Antibody changes at a helical site on a bacterial OmpH family protein

The site on this OmpH family outer membrane protein poses a mixed chemical problem. Its helices present oily and aromatic side chains right beside acidic and basic ones, so an antibody Fv has to cover the nonpolar surface without stranding the polar groups. All structures and outcomes here come from a computational model, and real binding may differ.

Target sequence: MKTILSLTAAFAFAATGATADTNTFQSIIGDAAKIQRDAQEISMQLKNKQPDFEAVKAKSEALSNDIKELRSDLAAFESTNPNLTGQQKKDWELVKTKAELLLIFSDQKNSLLSDGDVKKNRSMLRAYSDGIAKRAELLQQTAKRLSR

Starting Fv: VH: EVQLQESGPSLVKPSQTLSLTCSVTGDSISKNYWSWIRKFPGNKLEYMGYIYDDSSIYYHPSLKSRISITRDTSKNQYYLQLNSVTTEDTATYYCASLNKDVWGAGTTVTVSS VL: DIVLTQSPATLSVTPGDSVSLSCRASQSILFALHWYQQKSHESPRLLIKYSPLLVSGIPSRFSGSGSGTDFTLSINSVETEDFGMYFCQQGYDLPYTFGGGTKLEIK

Structure prediction before any mutation:
């Protein structure tokens, strides 16, 4: 037996049983956690007296890819769970809305990065990065609620 | 240069479906936030929703039961349908891309018997 | 929904006056506040995006400031072409919302 699922995240879902939806929720929560970490790393780099703006640009590309992965995982979940009702439906719509706002905020941050004067925009870039991290945290909380 | 133009009827009867078209020129409508926004008499603006692609669509919660936003990439158009209209749906309707800073000219729709 | 409260509802000024328009959000929206001008029979025209960023092609007499909940649009030395409606719009959370507007009119 190959125990590739010895990760803490995999065992966090063991109490609910090993259903098909367990892997989908793990992917969504994991995607959001990765987005949160990427945004936090960008914010930390921007706190430096001499920020490495090439590192910020590279991590911002990684962040954009993480959001794309989240959106793909959300689409996969929706296609396999078309009949949500009640509070589960409301929480699902909230997860989708929060994910769209992550993309929108990331696009706005990337626009500020590409405007040519990133030093002038540093505090705004930090604020957007912190906002992305907070939104990703809230998305995780909502997705965990949905998974119960 | 991106340009948007609304088209559709200027008069719709209550209980009917309002259908509008936004024609986009100067850019492809693939993978972008294409919005509908309306302005009521009295200058109140309401964001109605967007389509990003066929699987990423947002509707204002107050309209969710009767609104549909769709697109046709081969015609470079996107569409608004608003079902079961009342006189309270009388407004000027705009298509817009907020992230591209472009708005259509607007089309005034009156809902009246 | 995030409520945007614009004040004053109407400003009556003479060309050459300098004015400030206020927009207050019901919760923090970071820098995600945009300002539009709308004249009669026209579509909205974006002036300021992300609170302080002047849009290319907009005259430098327009400026924006603020973050969090309190935002200001300033017009230094109003010109006759500036009269019309001004709306703030938040792009922080869905649904996006607009303020009720400030009418800038000639005294």
């Amino acid at each position: 037996m190959k125990t590739i699922l010895s990760l803490t995240a995999a065992f966090a879902f063991a109490a609910t049983g090993a259903t098909a939806d367990t892997n989908t929720f793990q992917s969504i929560i994991g995607d959001a956690a990765k987005i949160q970490r990427d945004a936090q790393e960008i914010s930390m780099q921007l706190k430096n007296k001499q920020p490495d703006f090439e590192a910020v640009k590279a991590k911002s590309e990684a962040l954009s890819n993480d959001i794309k992965e989240l959106r793909s995982d959300l689409a996969a979940f929706e296609s396999t769970n078309p009949n949500l009702t009640g509070q589960q439906k409301k929480d699902w719509e909230l997860v989708k809305t929060k994910a769209e706002l992550l993309l929108i905020f990331s696009d706005q941050k990337n626009s500020l990065l590409s405007d040519g004067d990133v030093k002038k925009n540093r505090s705004m870039l930090r604020a957007y990065s912190d906002g992305i991290a907070k939104r990703a945290e809230l998305l995780q909380q909502t997705a965990k609620r949905l998974s119960r | 240069e991106v340009q948007l133009q609304e088209s559709g009827p200027s008069l719709v009867k209550p209980s009917q479906t309002l259908s509008l078209t936004c024609s986009v020129t100067g850019d492809s409508i693939s993978k972008n936030y294409w919005s509908w926004i309306r302005k009521f008499p009295g200058n109140k603006l309401e964001y109605m929703g967007y389509i990003y692609d066929d699987s990423s669509i947002y509707y204002h919660p107050s309209l969710k039961s009767r609104i549909s936003i769709t697109r046709d990439t081969s015609k470079n158009q996107y569409y608004l349908q608003l079902n079961s209209v009342t006189t309270e749906d009388t407004a000027t309707y705009y298509c817009a891309s907020l992230n591209k800073d472009v708005w259509g000219a607007g089309t005034t729709v009156t809902v009246s018997s | 929904d995030i409520v945007l409260t614009q004040s004053p509802a109407t400003l009556s000024v003479t060309p050459g006056d300098s004015v400030s328009l206020s927009c207050r959000a019901s919760q923090s929206i970071l820098f995600a506040l945009h300002w539009y001008q709308q004249k009669s029979h026209e579509s909205p025209r974006l002036l300021i995006k992300y609170s302080p960023l002047l849009v290319s092609g907009i005259p430098s007499r327009f400026s924006g400031s603020g973050s969090g909940t309190d935002f200001t649009l300033s017009i230094n030395s109003v010109e006759t072409e500036d009269f019309g409606m001004y709306f703030c719009q938040q792009g922080y959370d869905l649904p996006y919302t607009f303020g009720g507007g400030t009418k800038l009119e000639i005294k």

Residues of the antibody's heavy and light chains carry the prefixes H: and L:, and target residues have none. Numbering is sequential along each chain. Each variant is built on the parent sequence, meaning the best design so far.

At the start, H:Y33 and H:Y52 lie against L103, H:Y50 hydrogen-bonds to E100, and H:S56 bonds to both R71 and E100. The light chain covers L101, F105, M124 and Y128, among other residues.

1. What happens when CDR-L3 takes L:Y92Q, L:L94Y and L:Y96W together? Prediction: The effect is strongly negative. In the parent sequence, L:Y92 rests on F105 and R135 and bonds to R135 through its backbone, L:L94 covers L101, and L:Y96 grazes I104. The variant cannot be placed reliably on the target. Losing a ring at one position and adding bulk at the others could each contribute.

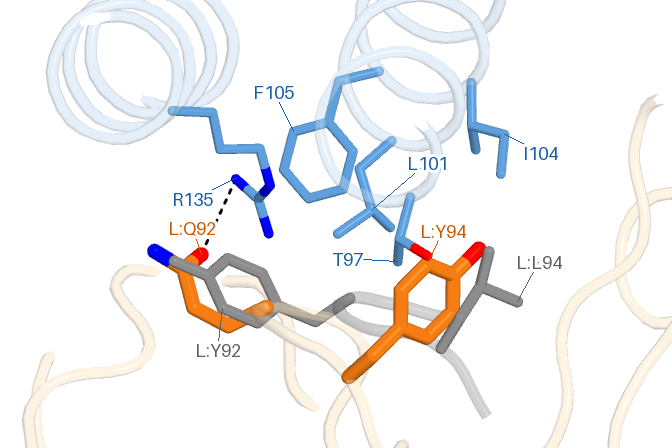
L:Y92Q and L:L94Y near target L101, F105 and R135, with old side chains in gray, new ones in orange and target residues in blue. These views use one predicted model apiece and draw its polar contacts as dashes; a bond that most other predictions lack is treated as absent in the text.

2. How does L:L30Y in CDR-L1 fare? Prediction: It is inferior by the score. The leucine sits against F105, whereas the tyrosine variant finds no dependable binding position. Two aromatic rings can pair well, but this spot may lack room for a longer, more rigid side chain.

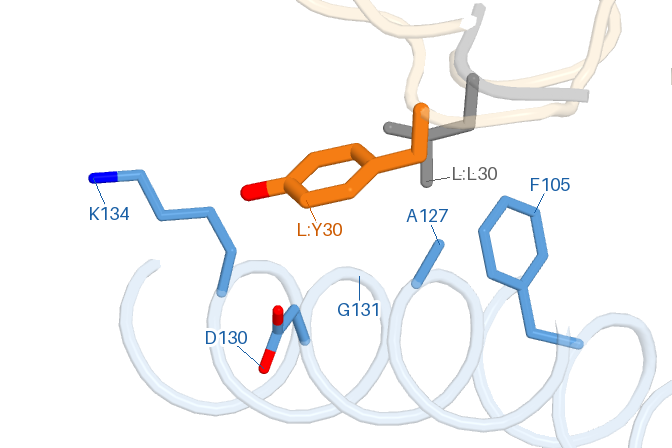
L:L30Y with target F105, A127, G131 and K134.

3. What comes of combining H:Y33F, H:S55R and L:L94I? Prediction: The combination is favorable and becomes the parent sequence. In CDR-H1, H:F33 sheds a hydroxyl, keeps L103 and I104, and adds contact with D107. In CDR-H2, H:R55 reaches A75 where the serine had no lasting partner, while L:I94 still covers L101. Elsewhere, H:N99 gains a hydrogen bond to D107 and L:K49 a salt bridge to D115. These gains seem to outweigh L:Y92 slipping off the R135 side chain and H:K31 nearing the like-charged R71, though no single change can be credited.

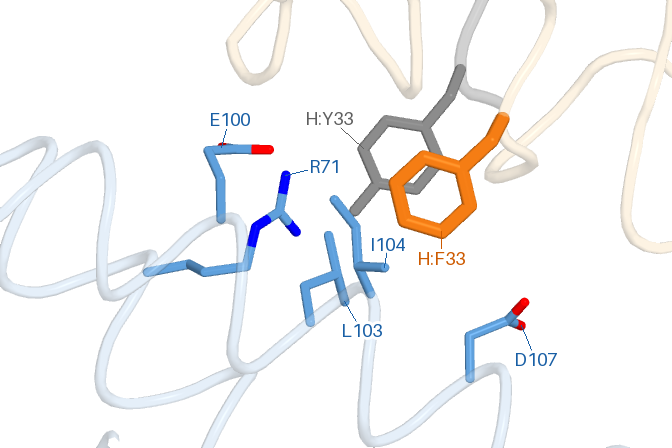
H:Y33F with target L103, I104 and D107.

4. Does L:G91N in CDR-L3 make a difference? Prediction: The variant binds more tightly in the model and is carried forward. Glycine and asparagine make the same backbone hydrogen bond to Q108, so the contacts do not explain the gain. One possibility is that replacing the flexible glycine steadies the loop.

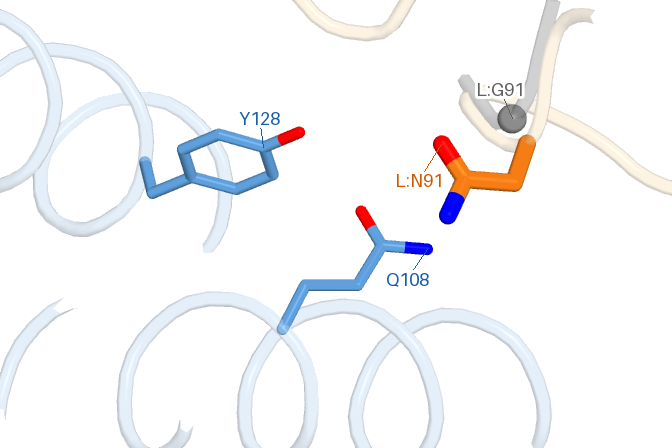
L:G91N with target Q108 and Y128.

5. What is the effect of H:S56Y in CDR-H2? Prediction: It is computed to be highly unfavorable. The serine hydrogen-bonds to E100, and with tyrosine no credible complex emerges. Both have a hydroxyl, but tyrosine holds it much farther from the backbone, on a ring that probably does not fit here.

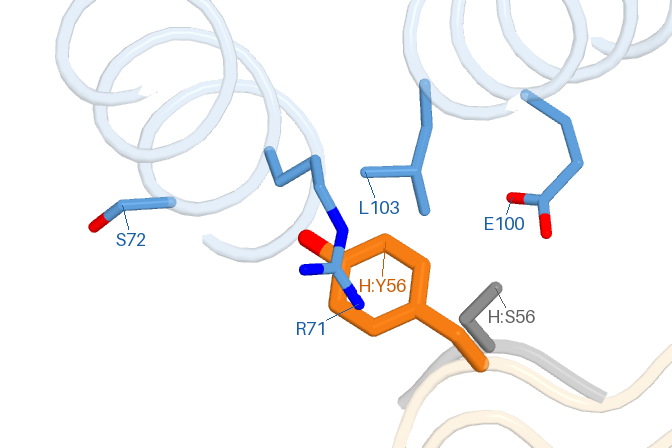
H:S56Y laid onto the parent's pose, with target R71, S72, E100 and L103.

6. How do H:Y50K, H:R55K and L:Y92R work as a set? Prediction: Binding is expected to be far weaker. H:Y50 in CDR-H2 both bonds to E100 and lies against it and I104, L:Y92 covers F105, and H:R55 only brushes the target. The variant has no reliable placement. Lysine could in principle pair with E100, but these changes remove aromatic surface and may bring positive charge close to R135; their separate costs are unknown.

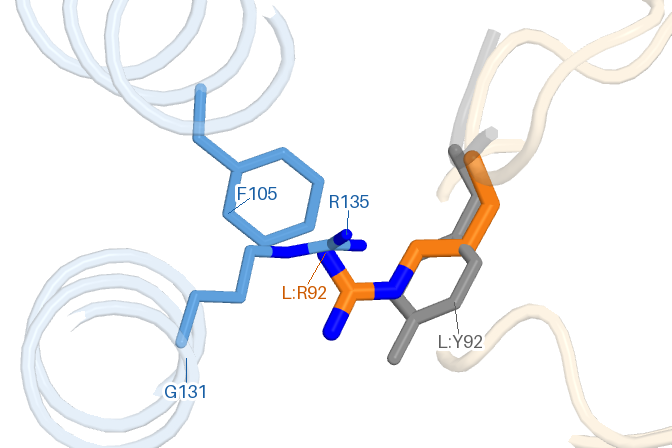
L:Y92R laid onto the parent's pose, with target F105, G131 and R135.

7. What about H:Y50F, H:Y52T and L:Y92H? Prediction: This variant is far inferior by the score, and its docking is uncertain. Phenylalanine lacks the hydroxyl that H:Y50 offers to E100. Threonine is much shorter than the H:Y52 ring that meets L103, and histidine gives F105 a smaller, more polar partner. Any of these could account for the loss.

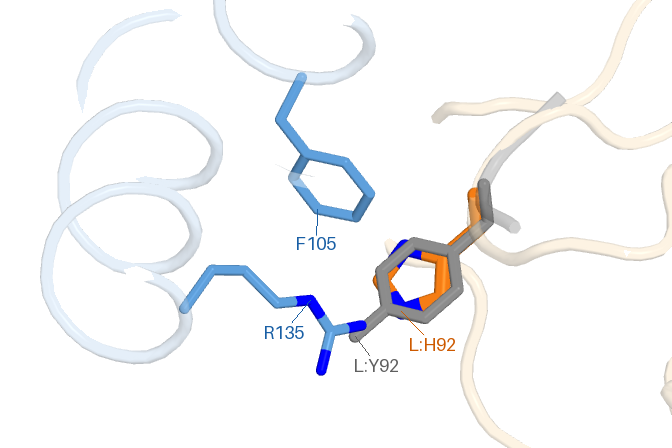
L:Y92H with target F105 and R135.

8. What does L:N91E do? Prediction: Its effect is sharply negative. The asparagine bonds to Q108 through its backbone, which glutamate could also do, yet the model no longer settles on a complex. Since glycine and asparagine are both accommodated, the extra length or the negative charge is the likely difficulty.

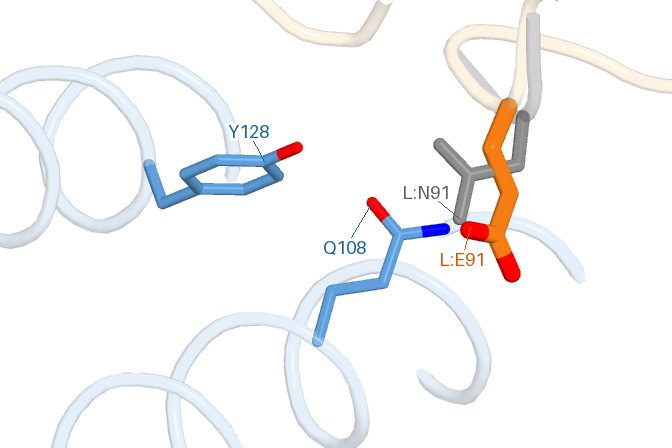
L:N91E laid onto the parent's pose, with target Q108 and Y128.

9. How does the Fv respond to H:N99L, L:L53E and L:Y96R? Prediction: It is modelled to bind much more weakly, with no trustworthy pose. Leucine cannot reproduce the hydrogen bond from H:N99 in CDR-H3 to D107. The other changes put charges where L:L53 meets M124 and L:Y96 meets I104, with the glutamate also near the acidic D115. Each is a plausible mismatch, but none is isolated here.

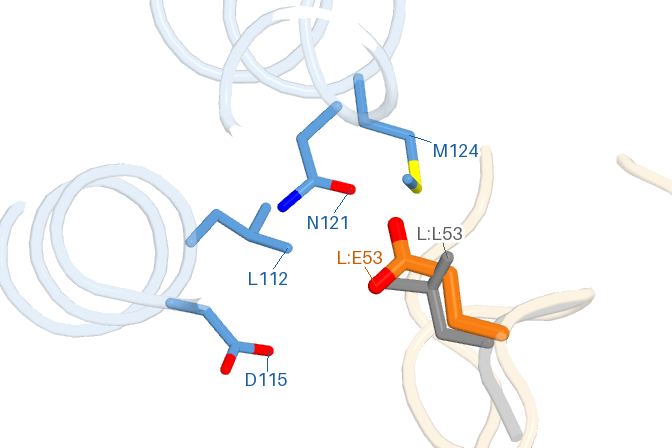
L:L53E laid onto the parent's pose, with target L112, D115, N121 and M124.

10. What follows from L:F31L in CDR-L1? Prediction: The change is computed to be very unfavorable. The phenylalanine lies across M124 and A127, while the leucine variant cannot be positioned with confidence. Being hydrophobic is apparently not enough, and the ring's reach and flat shape may matter.

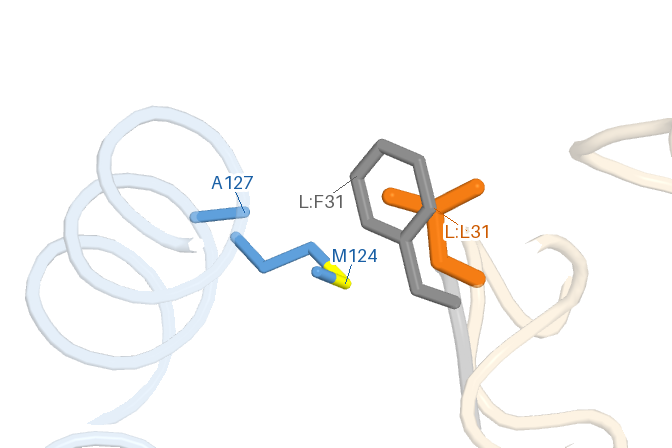
L:F31L laid onto the parent's pose, with target M124 and A127.

11. How does H:Y58I in CDR-H2 compare? Prediction: It is superior by the score and becomes the parent sequence. The tyrosine has no consistent partner, but isoleucine settles against E100, presumably along the glutamate's carbon chain. H:S56 also regains its hydrogen bond to R71, and L:N91 makes closer contact with Q108. The smaller, branched side chain may let the whole Fv seat better.

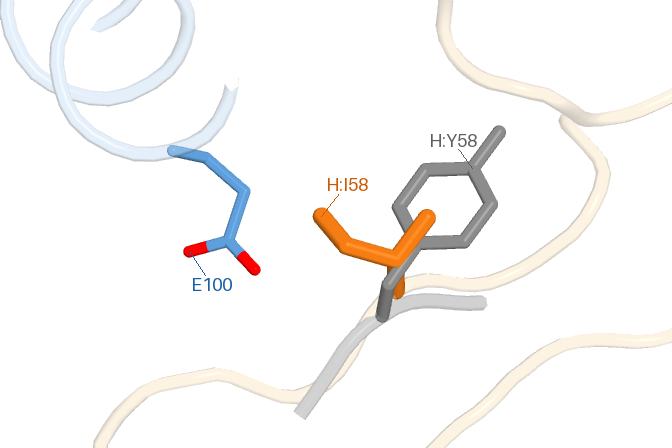
H:Y58I with target E100.

12. What results from H:S56K? Prediction: The effect is large and negative. Serine bonds to both R71 and E100, whereas lysine holds no stable contact, and L:L30 loses F105 as well. No salt bridge to E100 appears. Taken with the tyrosine variant, this suggests that the position needs a short polar side chain.

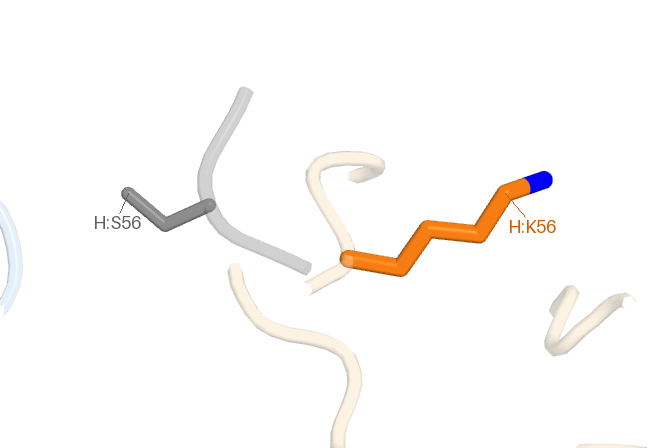
H:S56K with the old binder laid onto the new pose, where no target residue is near enough to draw.

13. What if H:K31N, L:F31Y and L:L53K are made together? Prediction: The set is computed to be strongly unfavorable. Neither residue at H:31 engages the target steadily. L:Y31 keeps M124 but loses A127, and L:K53 in CDR-L2 trades M124 for a salt bridge to D115. Meanwhile, H:S56 loses its bonds to R71 and E100, and H:I57 takes over from H:I58 against E100. The new salt bridge seems not to compensate for this shift in the heavy chain.

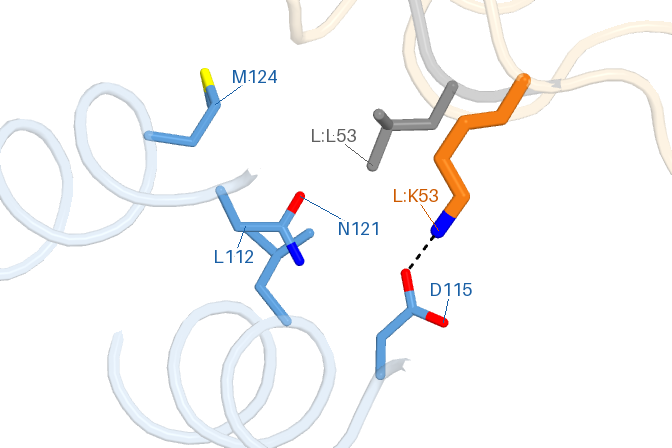
L:L53K with target L112, D115, N121 and M124.

14. What does L:L53K do on its own? Prediction: It weakens the modelled binding greatly. Where leucine rests on M124, lysine merely skims N121 and M124 and forms no salt bridge. The links from L:K49 to D115, L:L30 to F105 and the L:N91 backbone to Q108 also disappear. In this setting, an unpaired charge appears to unsettle the light chain.

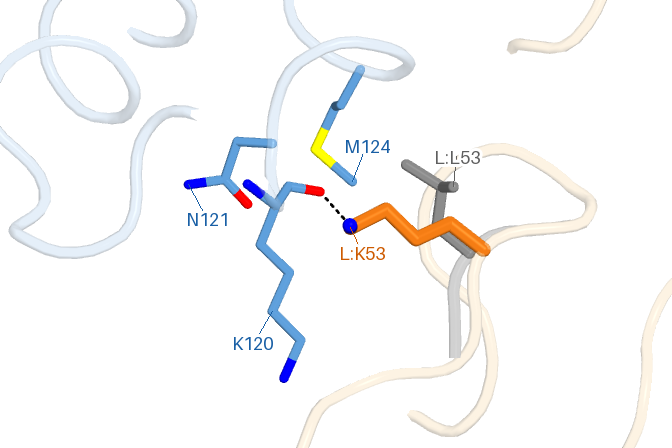
L:L53K with the old binder laid onto the new pose, near target K120, N121 and M124.

15. How does L:L53K fare alongside L:A32S and L:Y96F? Prediction: The net effect is about neutral, and the parent sequence stays. L:S32 in CDR-L1 hydrogen-bonds to Q108 and Y128, which alanine only grazes, and L:F96 keeps I104. L:K53 now lies along L112 and M124, bonds to N121 and pairs with D115. However, L:K49 loses D115, and L:L30 replaces L:Y50 against Y128, so much of the gain is an exchange of partners. The companion changes apparently offset the lysine's cost, perhaps through the serine's new bonds.

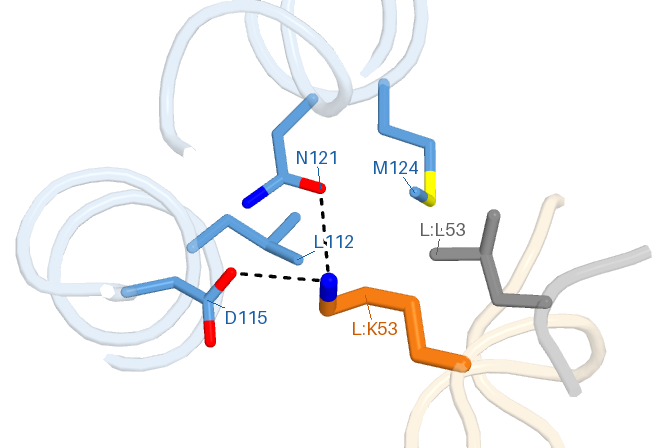
L:L53K with target L112, D115, N121 and M124.

16. And what is the effect of L:Y96F alone? Prediction: It is negative. Either ring sits against I104, and the variant even adds contact between L:P52 and M124 and a hydrogen bond from L:N91 to Q108. The contacts leave the decline unexplained.

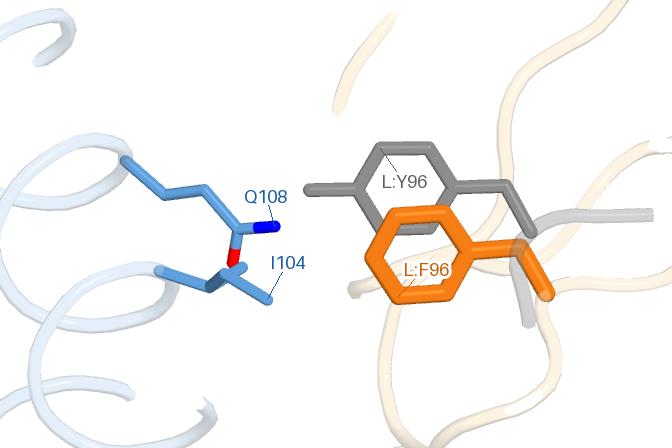
L:Y96F with target I104 and Q108.

The best design overall is variant 11, which carries H:Y33F, H:S55R, H:Y58I, L:G91N and L:L94I. It is far superior to the starting Fv by the score, and its interface is predicted with confidence.

Final Fv: VH: EVQLQESGPSLVKPSQTLSLTCSVTGDSISKNFWSWIRKFPGNKLEYMGYIYDDRSIIYHPSLKSRISITRDTSKNQYYLQLNSVTTEDTATYYCASLNKDVWGAGTTVTVSS VL: DIVLTQSPATLSVTPGDSVSLSCRASQSILFALHWYQQKSHESPRLLIKYSPLLVSGIPSRFSGSGSGTDFTLSINSVETEDFGMYFCQQNYDIPYTFGGGTKLEIK

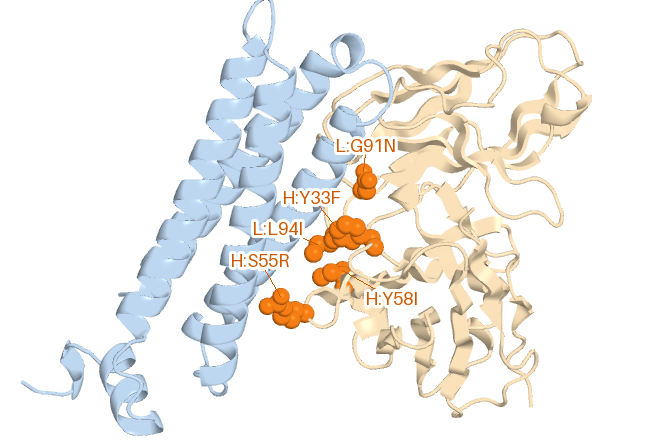
The final complex, with the target in pale blue, the binder in pale orange and side chains that differ from the start as orange spheres.

What does this target want from a binder? The predictions favor close-fitting nonpolar side chains over its oily surface: H:F33 and H:Y52 on L103, L:Y96 on I104, L:I94 on L101, L:L30 and L:Y92 on F105, and L:F31 and L:L53 on M124. Single changes support leucine at L:30 and L:53, phenylalanine at L:31 and tyrosine at L:96. The case for the others rests on contacts and grouped changes.

At the polar residues, the model favors small, neutral H:S56 between R71 and E100, with H:Y50 and the compact H:I58 also meeting E100, and asparagine at L:91 beside Q108. H:N99 bonds to D107, and salt bridges join H:D53 to R71 and L:K49 to D115.

The predictions argue against long or bulky residues at H:56, glutamate at L:91, and lysine at L:53 without supporting changes. Even modest swaps such as L:F31L and L:Y96F are computed to be unfavorable, and an added salt bridge seems to offer little when established contacts are lost along the way.